Reshaping a nanobody paratope on a charged TUDOR-domain surface

The target is the hypervirulence associated protein TUDOR domain-containing protein from Gammaproteobacteria, and the binder is a 114-residue nanobody (VHH). The site poses a mixed chemical problem. Its strands carry Lys14, Glu16, Arg19 and Lys21, so positive and negative charges sit close together, while Val45, Val46 and Val63 offer greasy patches nearby. Loops holding Glu40, Val41 and Glu68 frame the edge. A binder must match each charge and still fill the nonpolar ground between them.

Every binding label here is inferred from predicted structures; nothing was measured. Residues are numbered sequentially along each chain. Each design is compared with the parent sequence, meaning the best design so far.

Target sequence: MRDRVRLNPGEELKLEGSRTKGPLGETEIDTYSVINKAGEVVGSVVHSDHTAIKGFKRTQTLVQKDAEGSVLVDKRW
Starting binder, the first parent sequence: QVQLVETGGGLVQPGGSLRLSCTASGFIDDSELTTWYRQAPGKQRELVAVINYDGDFTNYTDSVRGRFTISRDNTKNMVYLQMNSLKPEDTAVYYCNVVSSHSWGQGTQVTVSS

The predicted pose of the binder on its target:
């Protein structure tokens, strides 16, 4: 998923929350802050990863917001 | 989908305090980040404060650090912004949002004027 996130030079992702959902843990949800070199939060990312129990089809989603709360990335694959 | 409603705004004098509330009408995933933003007339919306679901991570824009405190009560599905030592430059409409949401609430107006 990192290859789909838009980071300016010096920005990093910091994991802020993680959860598995569903009776078999088939959905993983991870939430990140985007932090600049000065330690300021300049955005956020939520990534979900779902594996269907039947057939094991994998679906991922990614939403990234900038410091203004505007959507920069909204992908499903 | 979650819908967020902002309340608690008002008119206060410089040096005053207000507490804003962010109420969710749906399920907030326990991995979500909740962010307060503000938008002053003629300016772009800016991030003010952020909190993770467990409340063990918070961060603030520099202009409010030490004056504003973000907190949450997950039993009530509420996020709060305690605003102390308010200044005229804090005058704005305040919004709360979560990363997964693509929509904005109406916000709550905060006006700091003598």
């Amino acid at each position: 998923m990192r290859d789909r996130v838009r980071l300016n030079p010096g920005e990093e992702l910091k994991l802020e929350g993680s959860r598995t959902k569903g009776p078999l843990g088939e959905t993983e949800i991870d939430t990140y802050s985007v932090i600049n070199k000065a330690g300021e939060v300049v955005g956020s990312v939520v990534h979900s990863d779902h594996t269907a129990i039947k057939g094991f089809k994998r679906t991922q989603t990614l939403v990234q917001k900038d410091a203004e709360g505007s959507v920069l990335v909204d992908k499903r694959w | 989908q979650v819908q967020l409603v902002e309340t608690g705004g008002g008119l206060v004098q410089p040096g005053g305090s207000l507490r804003l509330s962010c109420t969710a009408s749906g399920f907030i995933d326990d991995s979500e980040l909740t962010t307060w933003y503000r938008q002053a007339p003629g300016k772009q919306r800016e991030l003010v404060a952020v909190i993770n679901y467990d409340g063990d991570f918070t961060n603030y824009t520099d202009s409010v650090r030490g004056r504003f405190t973000i907190s949450r009560d997950n039993t009530k599905n509420m996020v709060y912004l305690q605003m102390n030592s308010l200044k005229p430059e804090d005058t704005a409409v305040y919004y709360c949002n979560v990363v997964s949401s693509h929509s904005w609430g109406q916000g709550t107006q905060v006006t700091v004027s003598s």

1. The first design carries p.Asp29Ile, p.Ser101Asp and p.His102Ile. In the parent sequence, CDR1 Asp29 forms a salt bridge with target Lys21. In CDR3, Ser101 makes a backbone hydrogen bond to Lys65, and His102 packs on Val63 and Val71 while hydrogen-bonding to Asp74. The triple variant is predicted to be a weaker binder than the parent sequence, which stays in place. Its modelled pose is too uncertain to read new contacts. Isoleucine can supply neither the charge at 29 nor the hydrogen bond at 102, a plausible but unseparated cause.

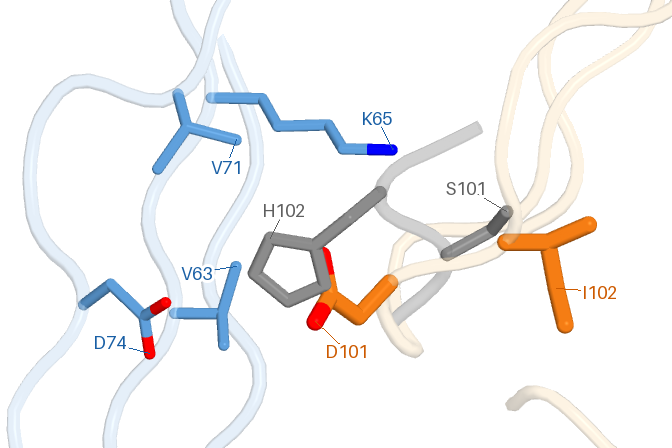
Binder mutations p.Ser101Asp and p.His102Ile near target Val63, Lys65, Val71 and Asp74, with the old side chains gray, the new ones orange and the target's residues blue. Here and below, any dashes link polar atoms that lie close in one sampled model; some don't hold up in repeat predictions, and the text doesn't count them.

2. The next design combines p.Leu33Phe, p.Asn97Gly and p.Ser101Phe. CDR1 Leu33 packs on target Glu16 and Thr31, Asn97 only grazes Lys65, and Ser101 holds its backbone hydrogen bond to Lys65. In comparison to the parent sequence, the binder carrying all three shows a large predicted loss of affinity for the target, so the parent is unchanged. No reliable contacts can be drawn from the model. Phenylalanine is bulkier than leucine and may fit poorly at 33, but the three mutations are not separated.

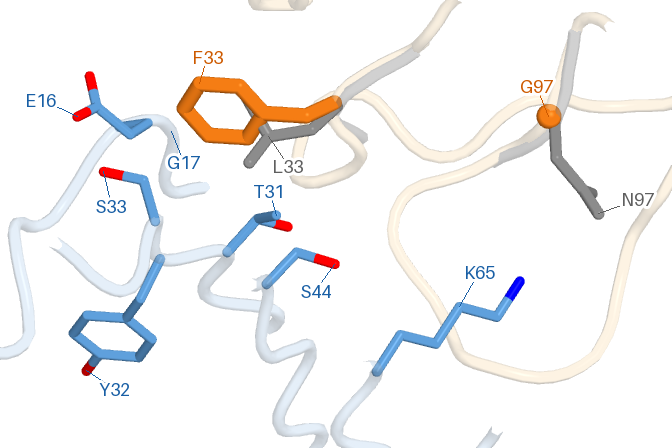
Binder mutations p.Leu33Phe and p.Asn97Gly near target Glu16, Thr31, Tyr32, Ser44 and Lys65.

3. Here p.Leu33Val stands alone, at the CDR1 position that packs on target Glu16 and Thr31. Consequence of p.Leu33Val: weakened binding, by prediction, and the parent sequence is kept. The interface is again modelled without enough certainty to list contacts. Valine is smaller than leucine, so it probably fills the space less well.

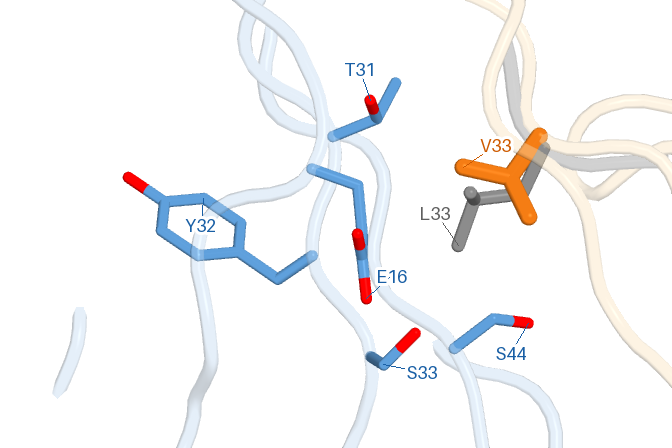
Binder mutation p.Leu33Val near target Glu16, Thr31, Tyr32 and Ser44.

4. This design carries p.Asn59His in CDR2. The Asn59 side chain hydrogen-bonds to the backbone of target Gly39 and packs on Val41. The p.Asn59His variant looks like a far better binder than the parent sequence in the predictions, and it becomes the new parent. His59 packs on Glu40 and Val41 and hydrogen-bonds to the backbone of Val41, although binder Val50 loses its own packing on Val41. Histidine's larger aromatic ring likely covers more of this loop while still offering a polar group.

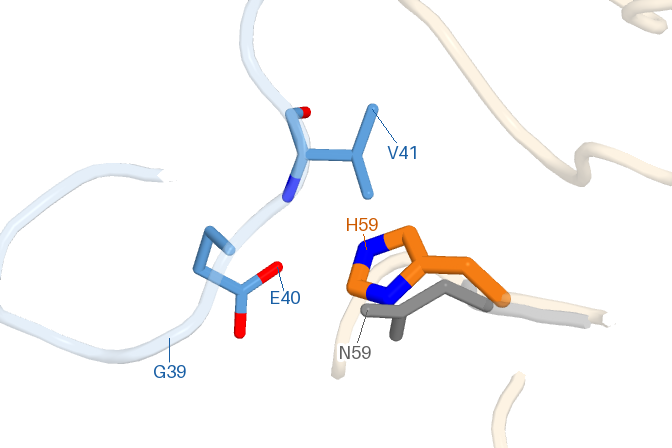
Binder mutation p.Asn59His near target Gly39, Glu40 and Val41.

5. Three mutations arrive together: p.Asp30Gly, p.Phe57Lys and p.Ser100Glu. CDR1 Asp30 packs on and salt-bridges target Arg19, CDR2 Phe57 packs on Glu16 and Ser33, and CDR3 Ser100 lightly brushes Val46. Flagging the trio: probably tighter than the parent sequence, as modelled, so it is carried forward. Lys57 now packs on Glu16 and hydrogen-bonds to the backbone of Leu15, while Gly30 and Glu100 have no steady target contact. Binder Asp29 and Glu32 pick up salt bridges with Arg19, but Ser31 loses its contacts with Ile29 and Thr31. Lysine's positive charge suits Glu16, though this design alone cannot credit any one mutation.

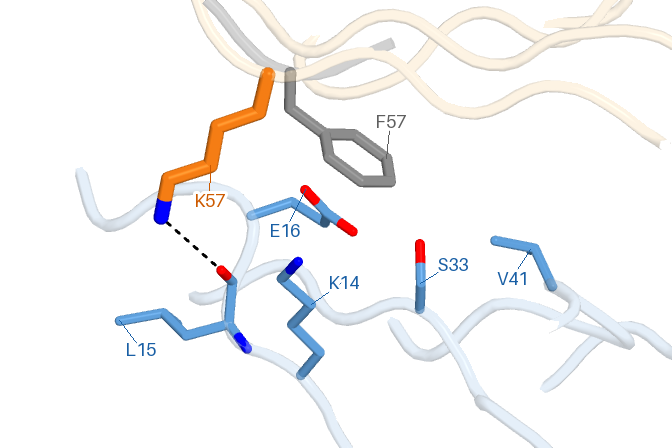
Binder mutation p.Phe57Lys near target Lys14, Leu15, Glu16, Ser33 and Val41.

6. The mutation p.Gly30Asp puts aspartate back at CDR1 position 30, where the parent's glycine has no steady target contact. Checked p.Gly30Asp in silico; it looks like a binder downgrade, and the parent sequence stands. Asp30 finds no steady partner either, so the contacts do not explain the loss. The comparison does suggest that glycine is preferred here once the other changes are present.

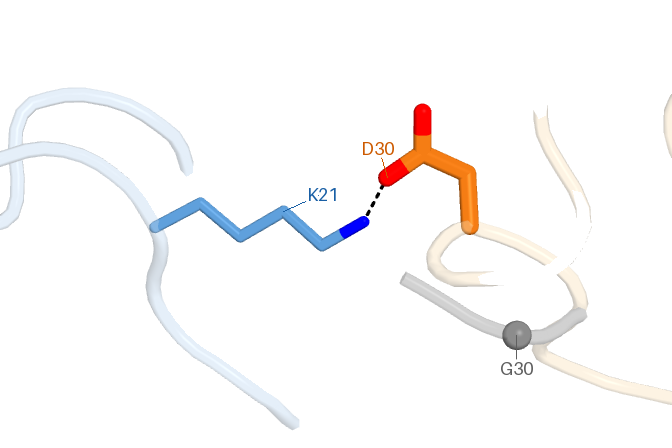
Binder mutation p.Gly30Asp, with target Lys21 drawn.

7. Now p.Asn52Arg changes a CDR2 residue whose side chain hydrogen-bonds to the backbone of target Glu16 and packs on that residue. The p.Asn52Arg variant is predicted to be a much weaker binder than the parent sequence, which is retained. Its pose is too doubtful for a contact list. Arginine is far larger than asparagine and probably does not fit the same space.

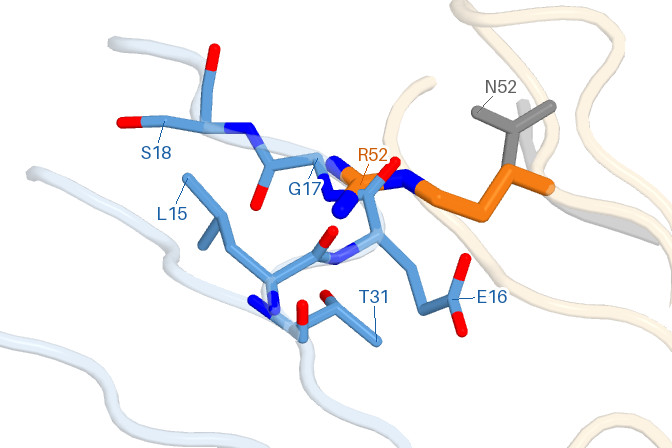
Binder mutation p.Asn52Arg near target Leu15, Glu16, Gly17, Ser18 and Thr31.

8. This design joins p.Lys57Phe, p.His59Asn and p.Glu100Ser. Lys57 packs on target Glu16 and bonds to the backbone of Leu15; His59 packs on Lys14, Glu16 and Val41 and hydrogen-bonds to Glu16; Glu100 has no steady contact. In comparison to the parent sequence, the binder carrying these mutations shows a large expected loss of affinity for the target, and it is set aside. Phe57 packs on Lys14 and Glu16, Asn59 keeps only Val41, and Ser100 just reaches Val46. Losing polar contacts around Glu16 is a likely factor, with the shares of 57 and 59 unresolved.

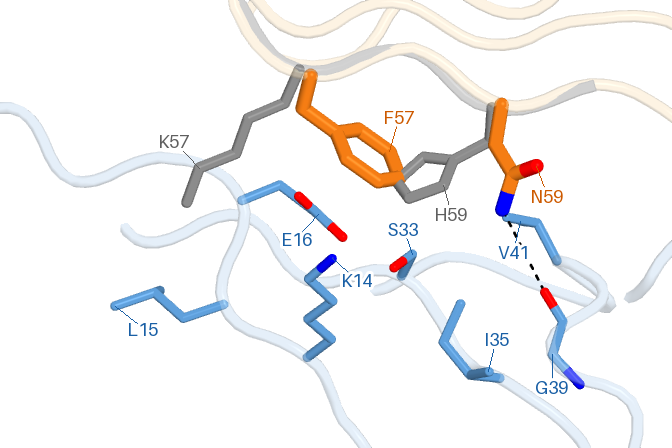
Binder mutations p.Lys57Phe and p.His59Asn near target Lys14, Leu15, Glu16, Gly39 and Val41.

9. The mutations are p.Glu32Phe, p.Lys57Trp and p.Asn97Gln. CDR1 Glu32 packs on target Arg19, Ile29 and Thr31 and salt-bridges Arg19 and Lys21. Lys57 holds Glu16 and the Leu15 backbone, and Asn97 hydrogen-bonds to Lys65. Consequence of the three together: strongly weakened binding, as predicted, with no change of parent. Phe32 packs on Gly17, Ser18, Arg19 and Thr31, Trp57 shifts to Val41, and Gln97 keeps the bond to Lys65. An uncharged phenylalanine cannot form salt bridges, which may contribute.

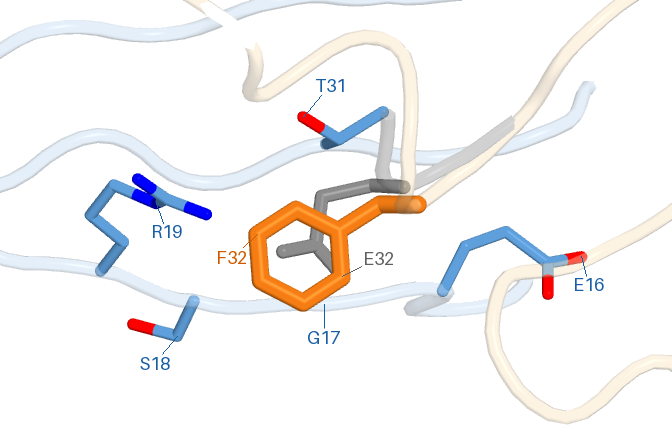
Binder mutation p.Glu32Phe near target Glu16, Gly17, Ser18, Arg19 and Thr31.

10. At the same CDR1 position, p.Glu32Asp is tried alone, replacing the glutamate that salt-bridges target Arg19 and Lys21. The p.Glu32Asp variant looks like neither a better nor a worse binder than the parent sequence in the model, and the parent is kept. Asp32 retains both salt bridges and the packing on Ile29, but not that on Arg19 or Thr31. Keeping the negative charge probably matters more here than side-chain length.

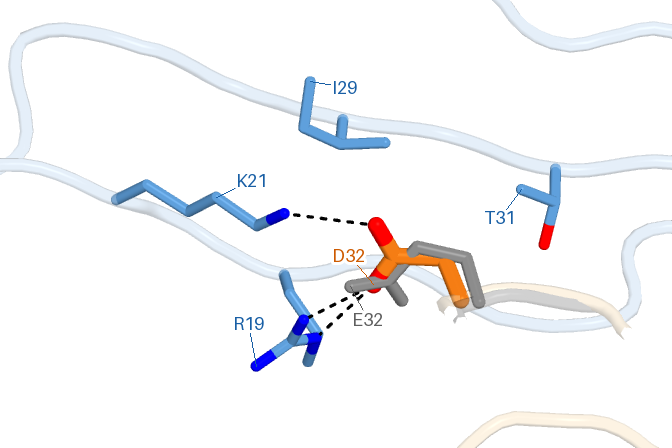
Binder mutation p.Glu32Asp near target Arg19, Lys21, Ile29 and Thr31.

11. The single mutation p.Val99Leu falls in CDR3, where Val99 packs on target Val46. Flagging p.Val99Leu: probably much looser than the parent sequence, by prediction, so nothing is carried forward. Leu99 still packs on Val46, so the listed contacts do not account for the drop. Leucine's extra bulk may be poorly tolerated.

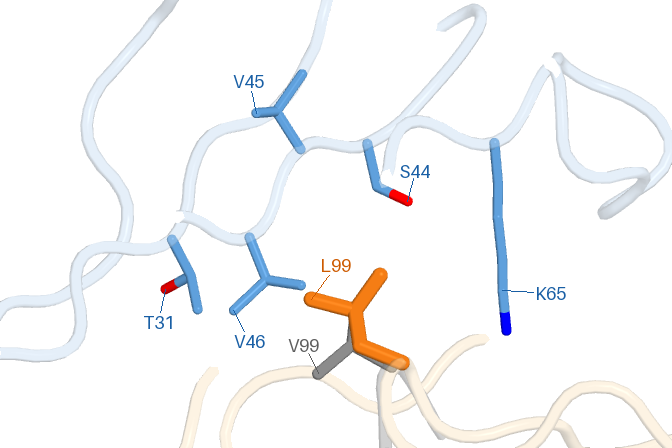
Binder mutation p.Val99Leu near target Thr31, Ser44, Val45, Val46 and Lys65.

12. This design carries p.Lys57Arg, p.Val98Gln and p.Val99Trp. Lys57 packs on target Glu16 and bonds to the Leu15 backbone, Val98 makes a backbone hydrogen bond to Lys65, and Val99 packs on Val46. Checked the trio in silico; it looks like a severe binder downgrade, and the parent sequence remains. The modelled interface cannot support a contact-by-contact reading. Tryptophan is much larger than valine, so crowding at 99 is one possible cause among the three.

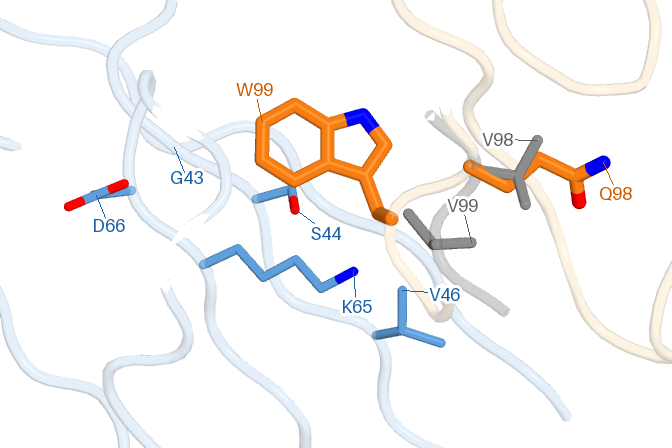
Binder mutations p.Val98Gln and p.Val99Trp near target Gly43, Ser44, Val46, Lys65 and Asp66.

13. Here p.Glu32Asp returns alongside p.Val99Thr and p.Glu100Ser. Glu32 salt-bridges target Arg19 and Lys21, Val99 packs on Val46, and Glu100 touches nothing steadily. The combined variant is predicted to be a stronger binder than the parent sequence and takes its place. Thr99 packs on Ser44, Val45 and Val46 and adds a hydrogen bond to Ser44. Asp32 now packs on Val46, Ser100 barely meets that same residue, and binder Asp54 replaces Asp29 as a salt-bridge partner of Arg19. Threonine is close to valine in size but adds a hydroxyl, a plausible advantage beside Ser44; Ser100 may also contribute.

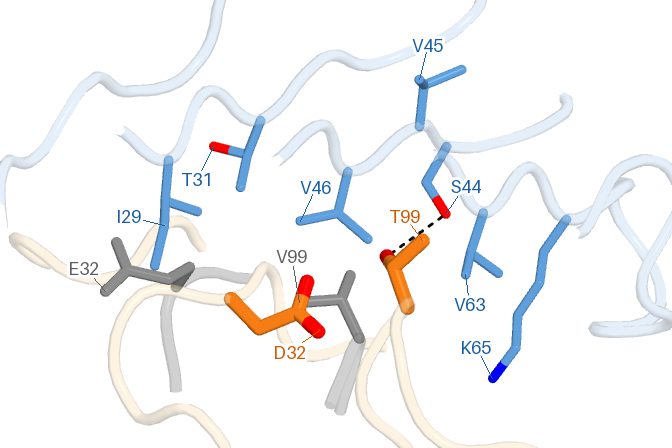
Binder mutations p.Glu32Asp and p.Val99Thr near target Ile29, Ser44, Val45, Val46 and Lys65.

14. The mutation p.Ser101Phe stands alone in CDR3, where Ser101 makes a backbone hydrogen bond to target Lys65. In comparison to the parent sequence, the binder carrying p.Ser101Phe shows no predicted change in affinity for the target, and the parent stays. Phe101 keeps that bond, and Thr99 gains a backbone bond to Lys65 as well. Because the backbone makes the contact, the side chain probably matters less.

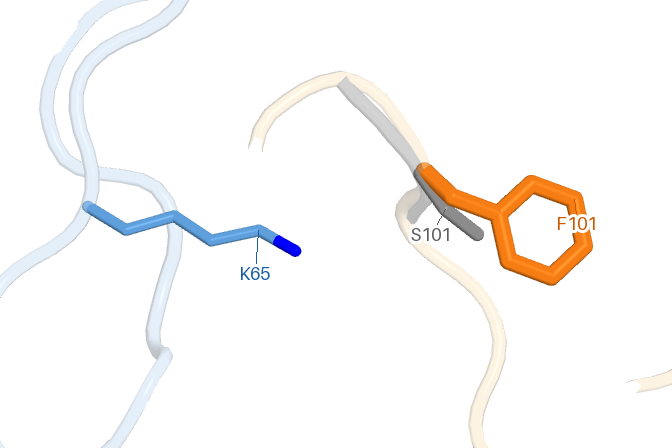
Binder mutation p.Ser101Phe near target Lys65.

15. The next group is p.Asp29Arg, p.Leu33Met and p.Lys57Tyr. Asp29 salt-bridges target Lys21, Leu33 packs on Glu16 and Thr31, and Lys57 engages Glu16 and the Leu15 backbone. Consequence of the group: greatly weakened binding, in prediction, leaving the parent unchanged. Arg29 has no steady contact, Met33 packs on Glu16, Thr31 and Tyr32, and Tyr57 packs on Lys14 and Glu16. Arginine at 29 probably repels Lys21, since both are positive, but the group cannot be divided.

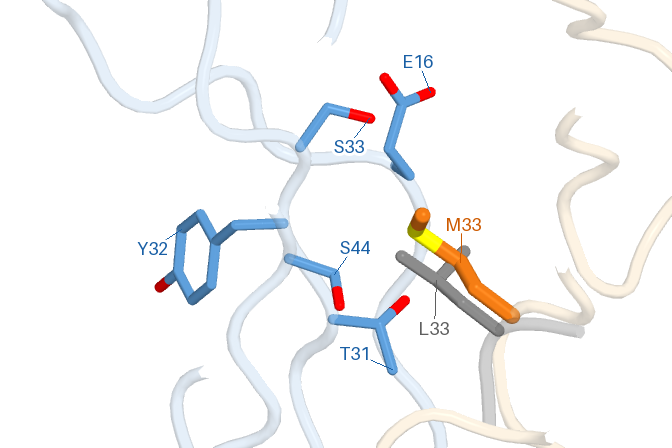
Binder mutation p.Leu33Met near target Glu16, Thr31, Tyr32 and Ser44.

16. This design has p.His59Tyr, p.Ser101Thr and p.His102Tyr. His59 packs on target Lys14, Glu16 and Val41 and hydrogen-bonds to Glu16, Ser101 bonds through its backbone to Lys65, and His102 packs on Val63 and Val71 and bonds to Asp74. The triple variant looks like a worse binder than the parent sequence, as computed, and is not adopted. Tyr59 packs on Glu40 and Val41 and bonds to the Val41 backbone, Thr101 keeps its bond, and Tyr102 keeps Asp74 but loses Val63. His59 makes much the same contacts as Tyr59 when it first appears, so they do not settle the cause.

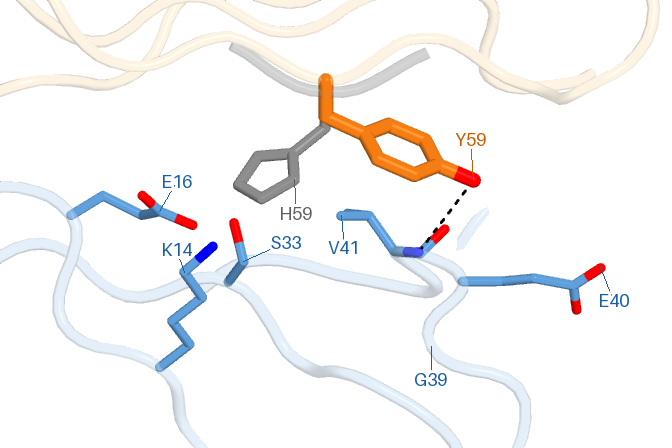
Binder mutation p.His59Tyr near target Lys14, Glu16, Gly39, Glu40 and Val41.

17. The mutations are p.Ser31Gly, p.Asp32Glu and p.Thr99Val. Ser31 packs on target Arg19 and Ile29, Asp32 packs on Val46, and Thr99 packs on Ser44, Val45 and Val46 with a hydrogen bond to Ser44. Flagging the trio: probably far looser than the parent sequence, according to the model, so the parent holds. The new pose is not dependable enough to describe. Valine lacks threonine's hydroxyl and cannot replace its bond to Ser44, which may be part of the loss.

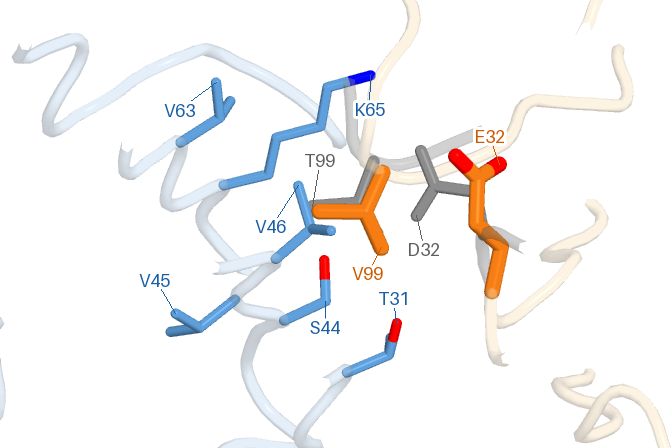
Binder mutations p.Asp32Glu and p.Thr99Val near target Thr31, Ser44, Val45, Val46 and Lys65.

The overall best is the design from paragraph 13. It differs from the starting binder by p.Asp30Gly, p.Glu32Asp, p.Phe57Lys, p.Asn59His and p.Val99Thr, and is predicted to bind far more strongly.

Final binder: QVQLVETGGGLVQPGGSLRLSCTASGFIDGSDLTTWYRQAPGKQRELVAVINYDGDKTHYTDSVRGRFTISRDNTKNMVYLQMNSLKPEDTAVYYCNVTSSHSWGQGTQVTVSS

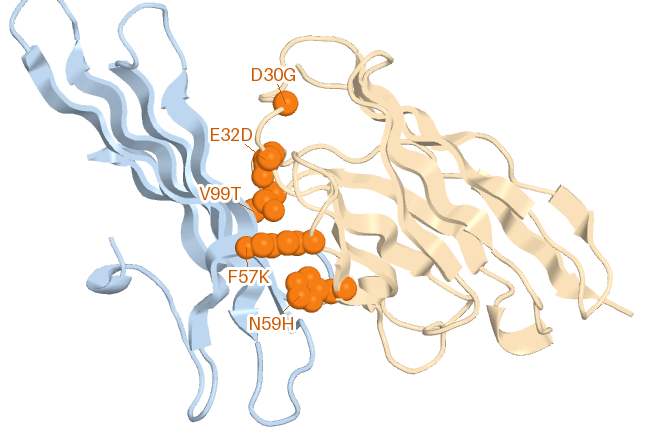
The whole final complex, with the target pale blue, the binder pale orange and the side chains that differ from the start shown as orange spheres.

What this target wants from a binder

The predictions favor small or medium polar groups around target Glu16. Asn52 is clearly preferred to arginine, and His59 to asparagine; tyrosine at 59 appears only in a weaker combination. Lys57 belongs to the improved designs, while phenylalanine, tryptophan, tyrosine and even arginine there occur only in weaker groups, so positive charge alone is no guarantee.

In CDR1, the models favor negative charge facing Arg19 and Lys21. Asp29 supplies it, and position 32 accepts aspartate or glutamate when tested alone. Glycine is preferred to aspartate at 30, so more negative charge is not always better. Leu33 outperforms valine, and neither phenylalanine nor methionine appears there in a successful design.

In CDR3, position 99 calls for a compact side chain against Val46: leucine is harmful alone, and threonine, with its bond to Ser44, accompanies an improvement. Val98 and Ser101 hold Lys65 through their backbones, and phenylalanine at 101 is tolerated alone in the improved binder. His102 combines nonpolar packing with a bond to Asp74, and its replacements appear only in weaker groups. Overall, the predictions favor matched charge and close fit, and caution against added bulk at 52 and 99.